The target is the UPF0342 protein GX532_01655 from Bacillota.

Target sequence: MIYDQAHKLARAIRASSEYRDLKAAQKQLEKNEESQKVLHDFQAKQFEIQTLQMLGQEVSLEKKEEFEKMSEVLQFHPTVQDYLQAEYRMIKIMGDIQKIITDALGLDRFEVEE

Starting binder sequence: SPPLSRVGRRFVALTYLDLVRRVLRLKREGGPQEEIDEVRAAFAFYFSEYEKSASEEEMRTARRLAAVAFADD

Structure prediction before any mutation:
Amino acid sequence: MIYDQAHKLARAIRASSEYRDLKAAQKQLEKNEESQKVLHDFQAKQFEIQTLQMLGQEVSLEKKEEFEKMSEVLQFHPTVQDYLQAEYRMIKIMGDIQKIITDALGLDRFEVEE
Amino acid sequence: SPPLSRVGRRFVALTYLDLVRRVLRLKREGGPQEEIDEVRAAFAFYFSEYEKSASEEEMRTARRLAAVAFADD
């Protein structure tokens, strides 16, 4: 019963425009190794900055400037831009599904501050 | 289990960032140890899935988060 519903959900996700767009963006990205490196470096730096901010640590001016330069490079890599948009939409769906499940089970988070 | 795709690693990374924030908040507010332990167990699961396919650069940041999650025991 539960696993039948989980498989139905997986099929619905695979049929979604979000999944289709992600797969299409991945296929285009695979054609250009430079774009793949740009994506990798951008996301690694983004994650590092997000981590510092979450830990309450200051992000140095040097690191902010480096990220800004990486962000500017994206304008020359439309396949990376498309992939990032498709990835964001897919991650949002996954997060929304997680929230639906946790809300239904009463696994509420403690009160939000920040 | 199989290695995570790029989007899978991204989702897992964002999830365990949130779990570390929850551990730190619970500790700051004096939350029950049982809840802290539950959040740490969830973090450990996501961290183990992430490390199966993460690059060395990705792991460097992830290890920093792991150290924070477990350092204040």

All structures and outcomes described here are predictions from a model, and none has been measured in an experiment.

## Design 1: A13I

The A13I mutation is predicted to be harmful. In the starting design, which is the initial baseline, A13 on the binder's first helix rests against target F47. With isoleucine, the model cannot place the binder with confidence. The larger, branched side chain may not fit so close to the aromatic ring.

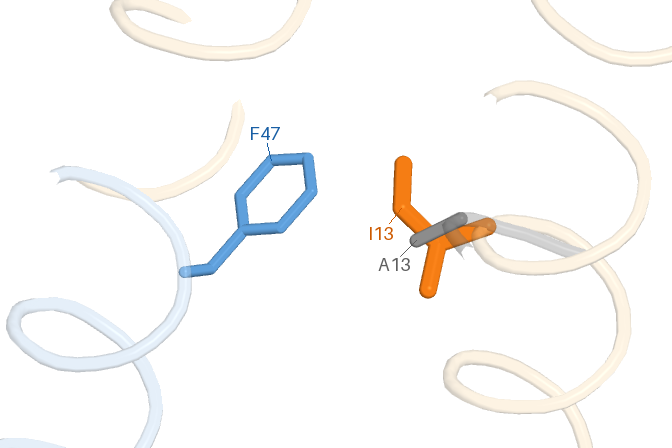
The A13I mutation is shown beside target F47, with the old side chain in gray, the new one in orange and the target in blue. Throughout, dashed lines are the polar contacts of just the one model drawn; some don't hold up in repeat predictions, and the text doesn't count them.

## Design 2: A13Y

With A13Y, the design is expected to be a weaker binder than the baseline. The alanine contact with target F47 gives way to an uncertain binding arrangement. Although aromatic rings often pair well, the likelier reading here is that there is room for little more than a methyl group.

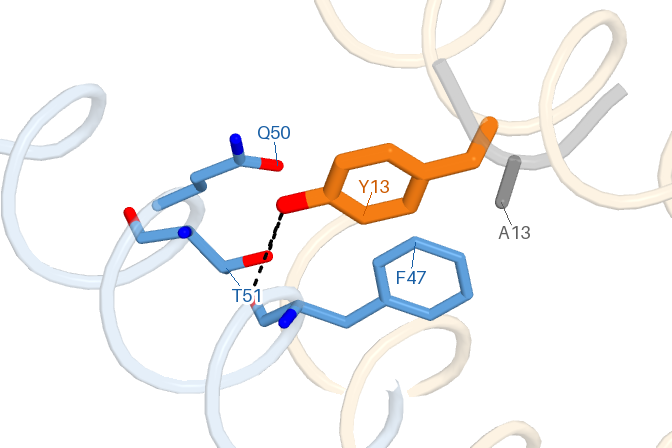
The A13Y mutation is shown with target F47, Q50 and T51.

## Design 3: G31A

G31A is superior by the score and becomes the baseline. Position 31 lies in a binder loop, and neither glycine nor alanine makes lasting contact with the target. Elsewhere, binder L17 gains a contact with target Q50 and loses the one with F47. Alanine may restrict the loop's flexibility, but the contacts do not clearly explain the gain.

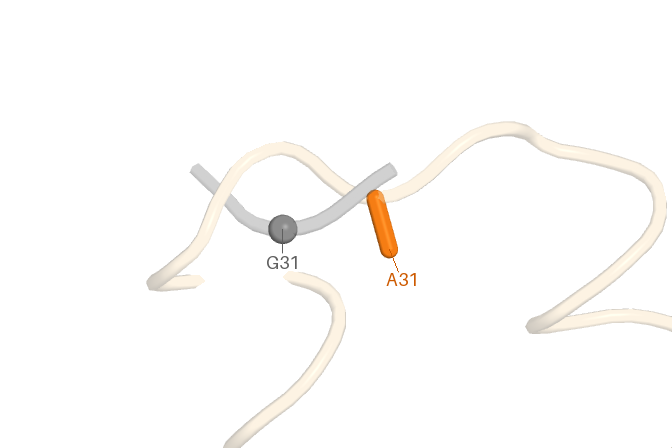
The G31A mutation is shown, with no target residue near enough to be drawn.

## Design 4: R6K

R6K makes the design much less likely to bind, by the model. Binder R6, on the first helix, lies against target L39 and Y83, whereas the lysine variant has no reliable docked position. Since both residues are positive, charge alone is evidently insufficient. The reach and flat guanidinium group of arginine may suit this surface better.

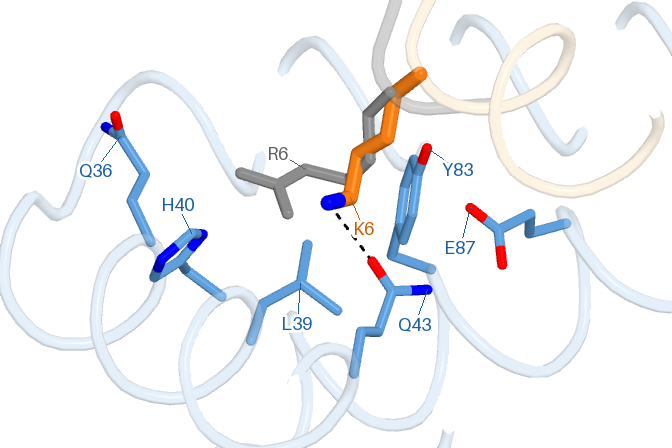
The R6K mutation is shown with target Q36, L39, H40, Q43, Y83 and E87.

## Design 5: S55H

The S55H design is inferior by the score. Binder S55, in the loop before the third helix, only grazes target H40, and histidine makes fuller contact with it. The added contact therefore does not account for the outcome. Serine often caps the start of a helix, and losing that role could outweigh the extra packing.

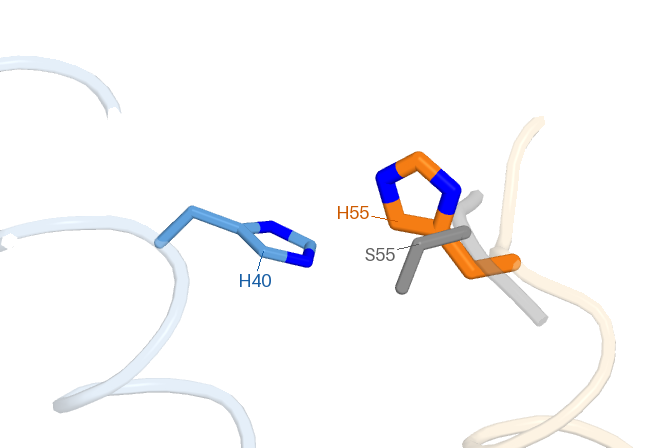
The S55H mutation is shown beside target H40.

## Design 6: A13I

A13I, now on the baseline carrying G31A, is expected to give a much weaker binder. Alanine again sits against target F47, and isoleucine again leaves the complex poorly defined. The loop mutation apparently does nothing to make room at this position.

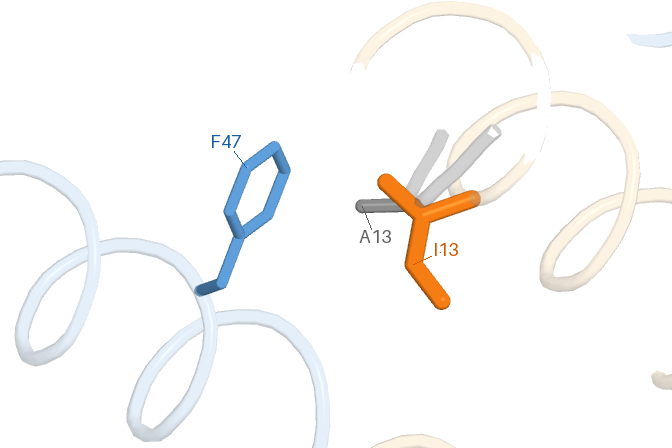
The A13I mutation is shown next to target F47.

## Design 7: Y50I

The model predicts Y50I to be very harmful. Binder Y50, on the second helix, makes only glancing contact with target F47, yet its replacement leaves no dependable binding mode. So light a contact hardly explains the loss. The tyrosine ring may support the packing of the binder's own helices in a way that isoleucine cannot.

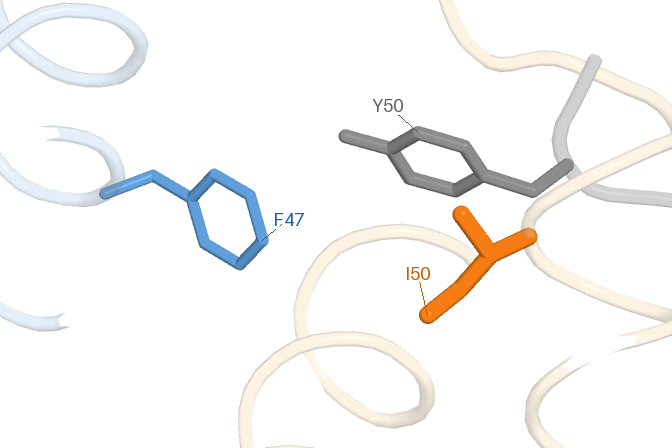
The Y50I mutation is shown with target F47.

## Design 8: T61H

T61H is far inferior by the score. Binder T61, on the third helix, nestles against target F47 and T51, and with histidine the model no longer settles on a complex. Threonine is compact and offers a methyl group to these neighbors. A larger polar side chain probably crowds the space between the helices.

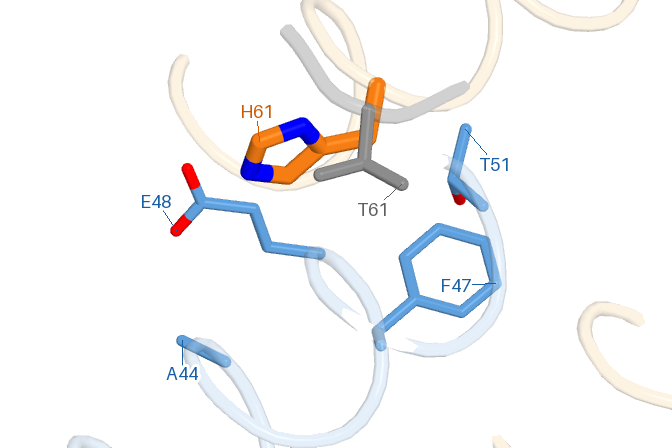
The T61H mutation is shown with target A44, F47, E48 and T51.

## Design 9: E58N

By the model, the E58N design is much less likely to bind. Binder E58, early in the third helix, just brushes target H40 and F47, while the asparagine variant cannot be docked with confidence. These marginal contacts leave the cause unclear. Asparagine is shorter, uncharged and less suited to helices, and any of these differences could matter.

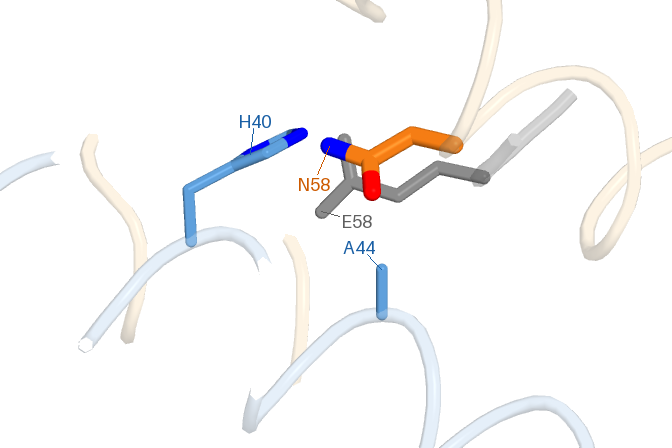
The E58N variant is overlaid on the earlier design's pose, with target H40 and A44.

## Design 10: R10L

R10L is expected to produce a much weaker binder. Binder R10, on the first helix, hydrogen-bonds to target Q46 and lies against E87 and I91. With leucine, the binder's placement becomes uncertain. Leucine could suit the nonpolar I91, but its side chain can neither form the hydrogen bond nor complement the negative charge of E87, which plausibly explains the loss.

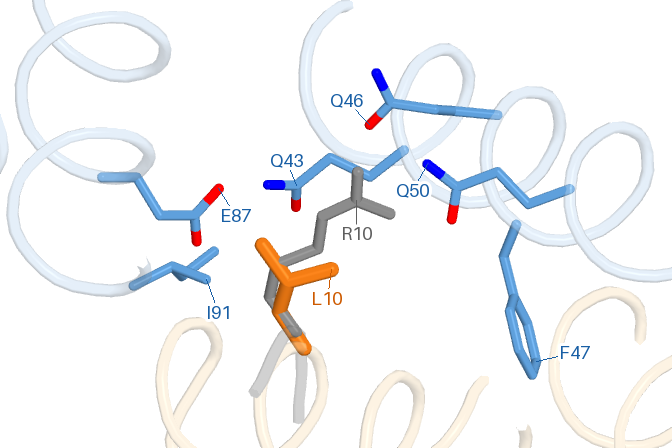
The R10L mutation is shown with target Q43, Q46, F47, Q50, E87 and I91.

## Design 11: E57D

E57D is predicted to be harmless, but offers no gain and is not kept. Binder E57, on the third helix, contacts target A44 and sits near the like-charged E48. The shorter aspartate scarcely reaches A44 and no longer comes close to E48, while binder R22 loses its contact with target F110. Reduced repulsion may offset the reduced packing.

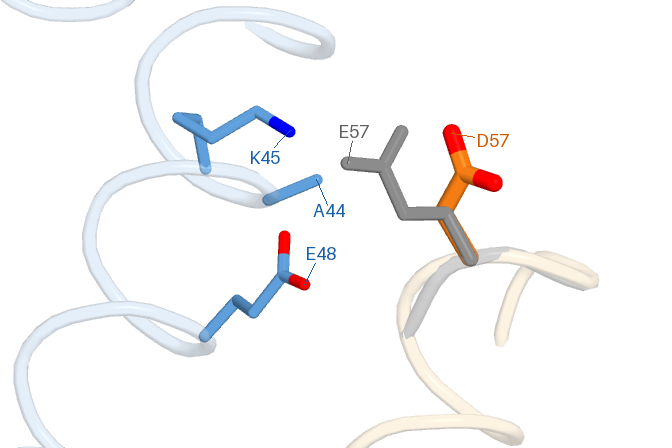
The E57D mutation is shown with target A44, K45 and E48.

## Design 12: V7W

The V7W design is less likely to bind, by the model. Binder V7, on the first helix, fits against target L22, E87 and I91. Tryptophan keeps L22 but trades E87 and I91 for M90 and M94. Binder L17 also regains target F47, and binder R22 loses target F110. The new partners are hydrophobic, so the problem is probably shape, with the large ring unable to occupy valine's place.

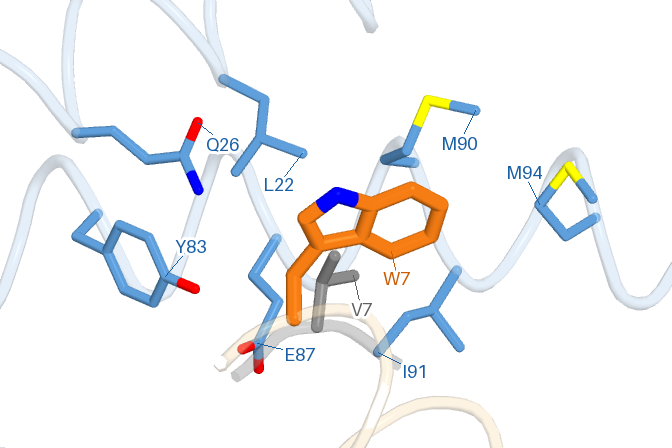
The V7W mutation is shown with target L22, Q26, Y83, E87, M90, I91 and M94.

## Design 13: L17I

With L17I, the design is expected to be a much stronger binder, and it becomes the baseline, carrying G31A/L17I. On the binder's first helix, L17 contacts target Q50, T51 and M54. Isoleucine keeps Q50 and M54 and exchanges T51 for F47. Binder R21 also gains a contact with target M54, while binder R22 loses target F110.

Leucine and isoleucine have the same size and similar hydrophobicity, which points to shape as the cause. Branching nearer the backbone may let the side chain fit snugly against F47 while staying in touch with Q50 and M54.

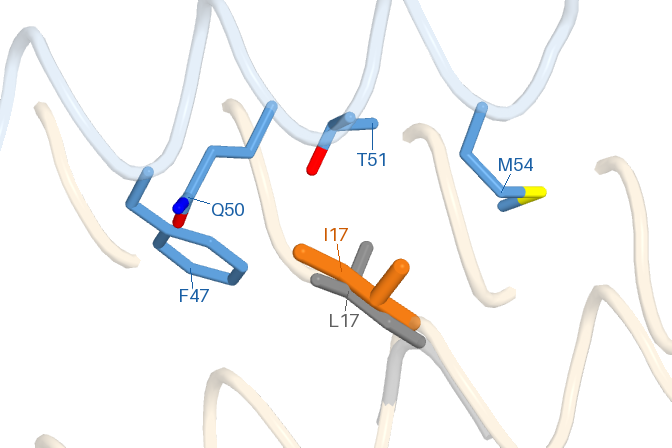
The L17I mutation is shown with target F47, Q50, T51 and M54.

## Design 14: A13F

A13F is predicted to be very harmful. The baseline keeps A13 against target F47, whereas phenylalanine leaves the model unsure where the binder sits. Isoleucine, tyrosine and phenylalanine differ in shape and polarity but all exceed alanine in size, so crowding is the simplest shared explanation.

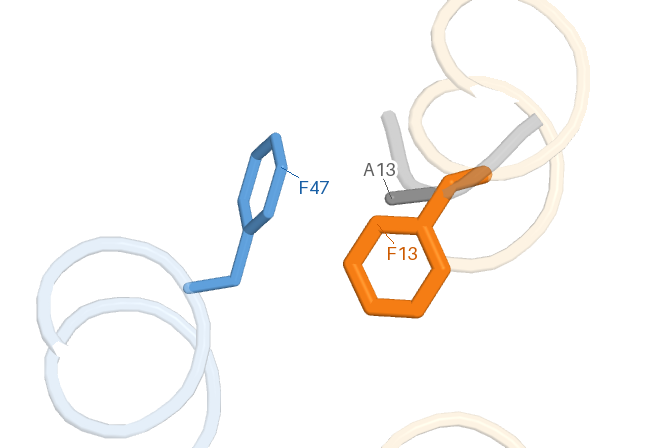
The A13F mutation is shown against target F47.

## Design 15: K52R

K52R is about level with the baseline by the score and is not adopted. Neither lysine nor arginine at this position on the binder's second helix makes persistent contact with the target. Exchanging one long, positive side chain for another seems to matter little outside the interface.

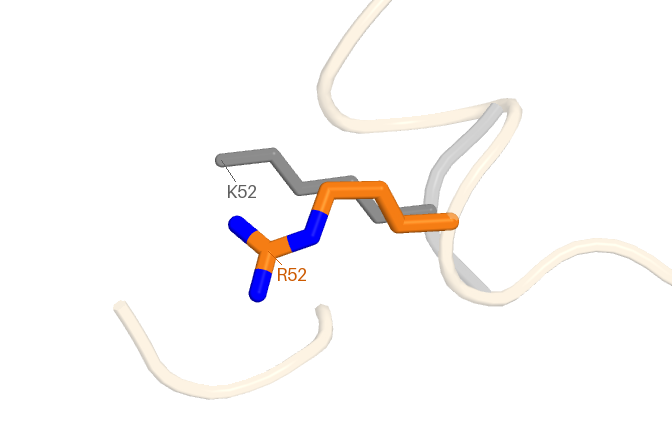
The K52R mutation is shown, with no target residue within drawing range.

## Design 16: Y46F

Y46F yields a design that is expected to be a weaker binder. Position 46 lies on the binder's second helix, and neither ring engages the target consistently, so interface contacts do not explain the result. The mutation removes only a hydroxyl group, which may serve the binder's own structure or its contact with water.

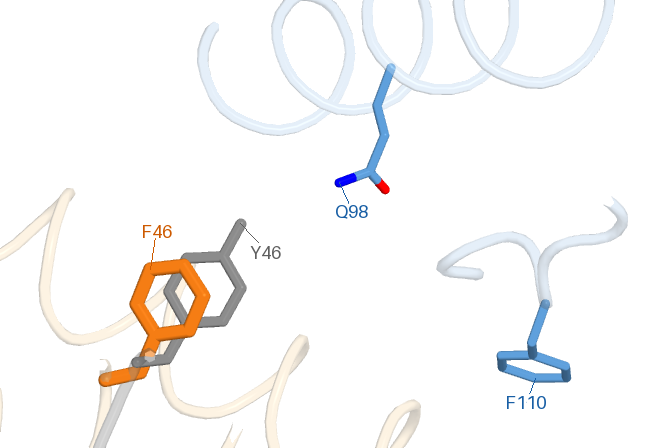
The Y46F mutation is shown with target Q98 and F110.

## Design 17: T15I

With T15I, the design is about as likely to bind as the baseline, by the model, and the baseline stands. Binder T15, on the first helix, has no stable target contact, and isoleucine only skims target F110. Binder R21 gains a salt bridge with target E113, while binder E58 loses its contact with target A44. These changes may cancel or may simply be minor.

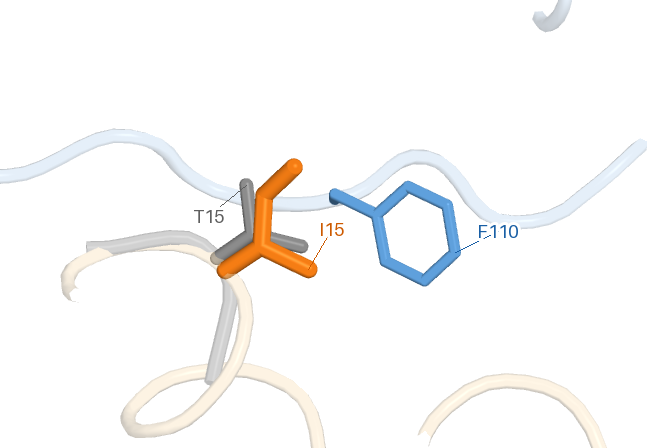
The T15I mutation is shown near target F110.

## Design 18: R6L

R6L is inferior by the score. Leucine preserves the contacts that binder R6 makes with target L39 and Y83. However, the neighboring binder V7 loses target E87 and I91, while binder Y50 gains a contact with target F47. Leucine appears to supply the nonpolar packing without seating this end of the helix in the same way. Together with R6K, this suggests that neither hydrophobicity nor charge alone replaces arginine.

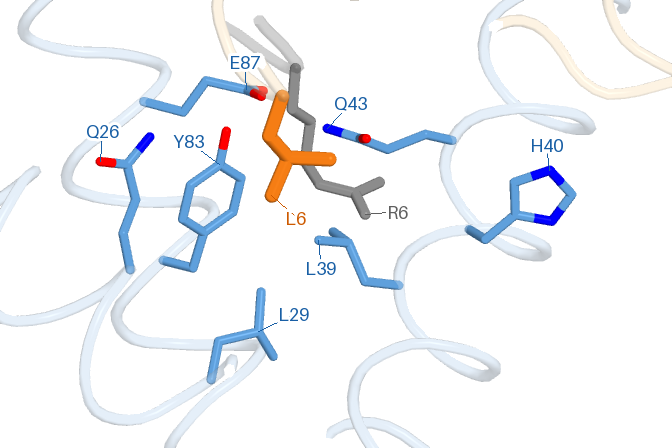
The R6L mutation is shown with target Q26, L29, L39, H40, Q43, Y83 and E87.

## Design 19: T61K

The T61K mutation is predicted to be very harmful. In the baseline, binder T61 rests against target F47, E48 and T51, and lysine leaves no trustworthy model of the complex. A positive side chain might seem a good partner for E48, but as with histidine, the site probably lacks room for a larger polar residue.

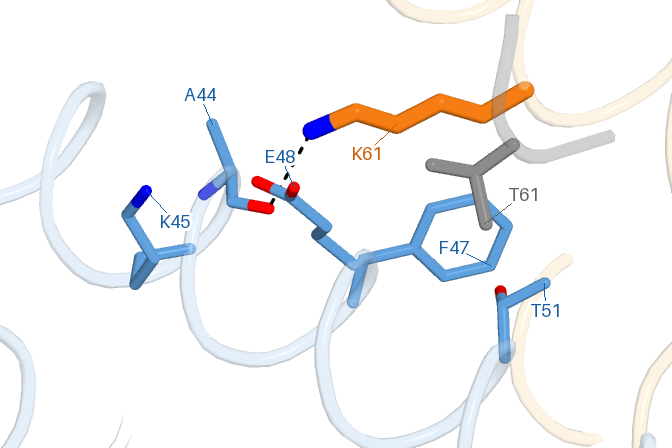
The T61K mutation is shown with target A44, K45, F47, E48 and T51.

## The best design

The best design overall carries G31A/L17I and is expected to be a much stronger binder than the starting design.

Final binder sequence: SPPLSRVGRRFVALTYIDLVRRVLRLKREGAPQEEIDEVRAAFAFYFSEYEKSASEEEMRTARRLAAVAFADD

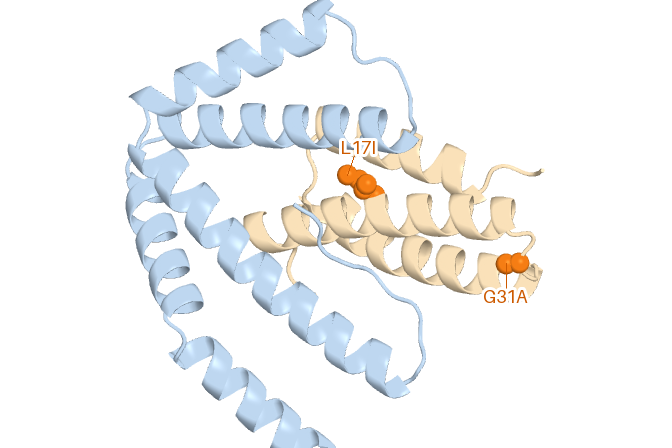
The whole final complex is shown, with the target in pale blue, the binder in pale orange and the side chains that differ from the start as orange spheres.

## What the predictions favor

The final complex is modelled with confidence, and the binder's first and third helices carry the interface. They meet around target F47, which contacts binder A13, I17, T61 and L65. Here the predictions favor compact side chains that fit closely: alanine at 13, threonine at 61, and isoleucine over leucine at 17. Larger residues at 13 and 61 are best avoided.

At the start of the first helix, the predictions favor arginine at binder position 6 against target L39 and Y83, and valine rather than tryptophan at 7 against target E87 and I91. Arginine is also preferred at 10, where it combines packing with hydrogen bonds to target Q46 and Q50.

Several other contacts are present but untested by mutation. Binder F11 meets target M94, L14 meets I91, V20 and R21 meet M54, and R22 forms a salt bridge with D108. On the third helix, binder R64 meets target L52, L55 and Q57, and V68 meets L55.

Having little target contact does not make a position free to change. The predictions favor keeping binder Y46, Y50, S55 and E58, and prefer alanine to glycine at 31, while T15I, K52R and E57D are tolerated. Overall, they favor refining the shape of a side chain that already fits over adding bulk to reach more of the target.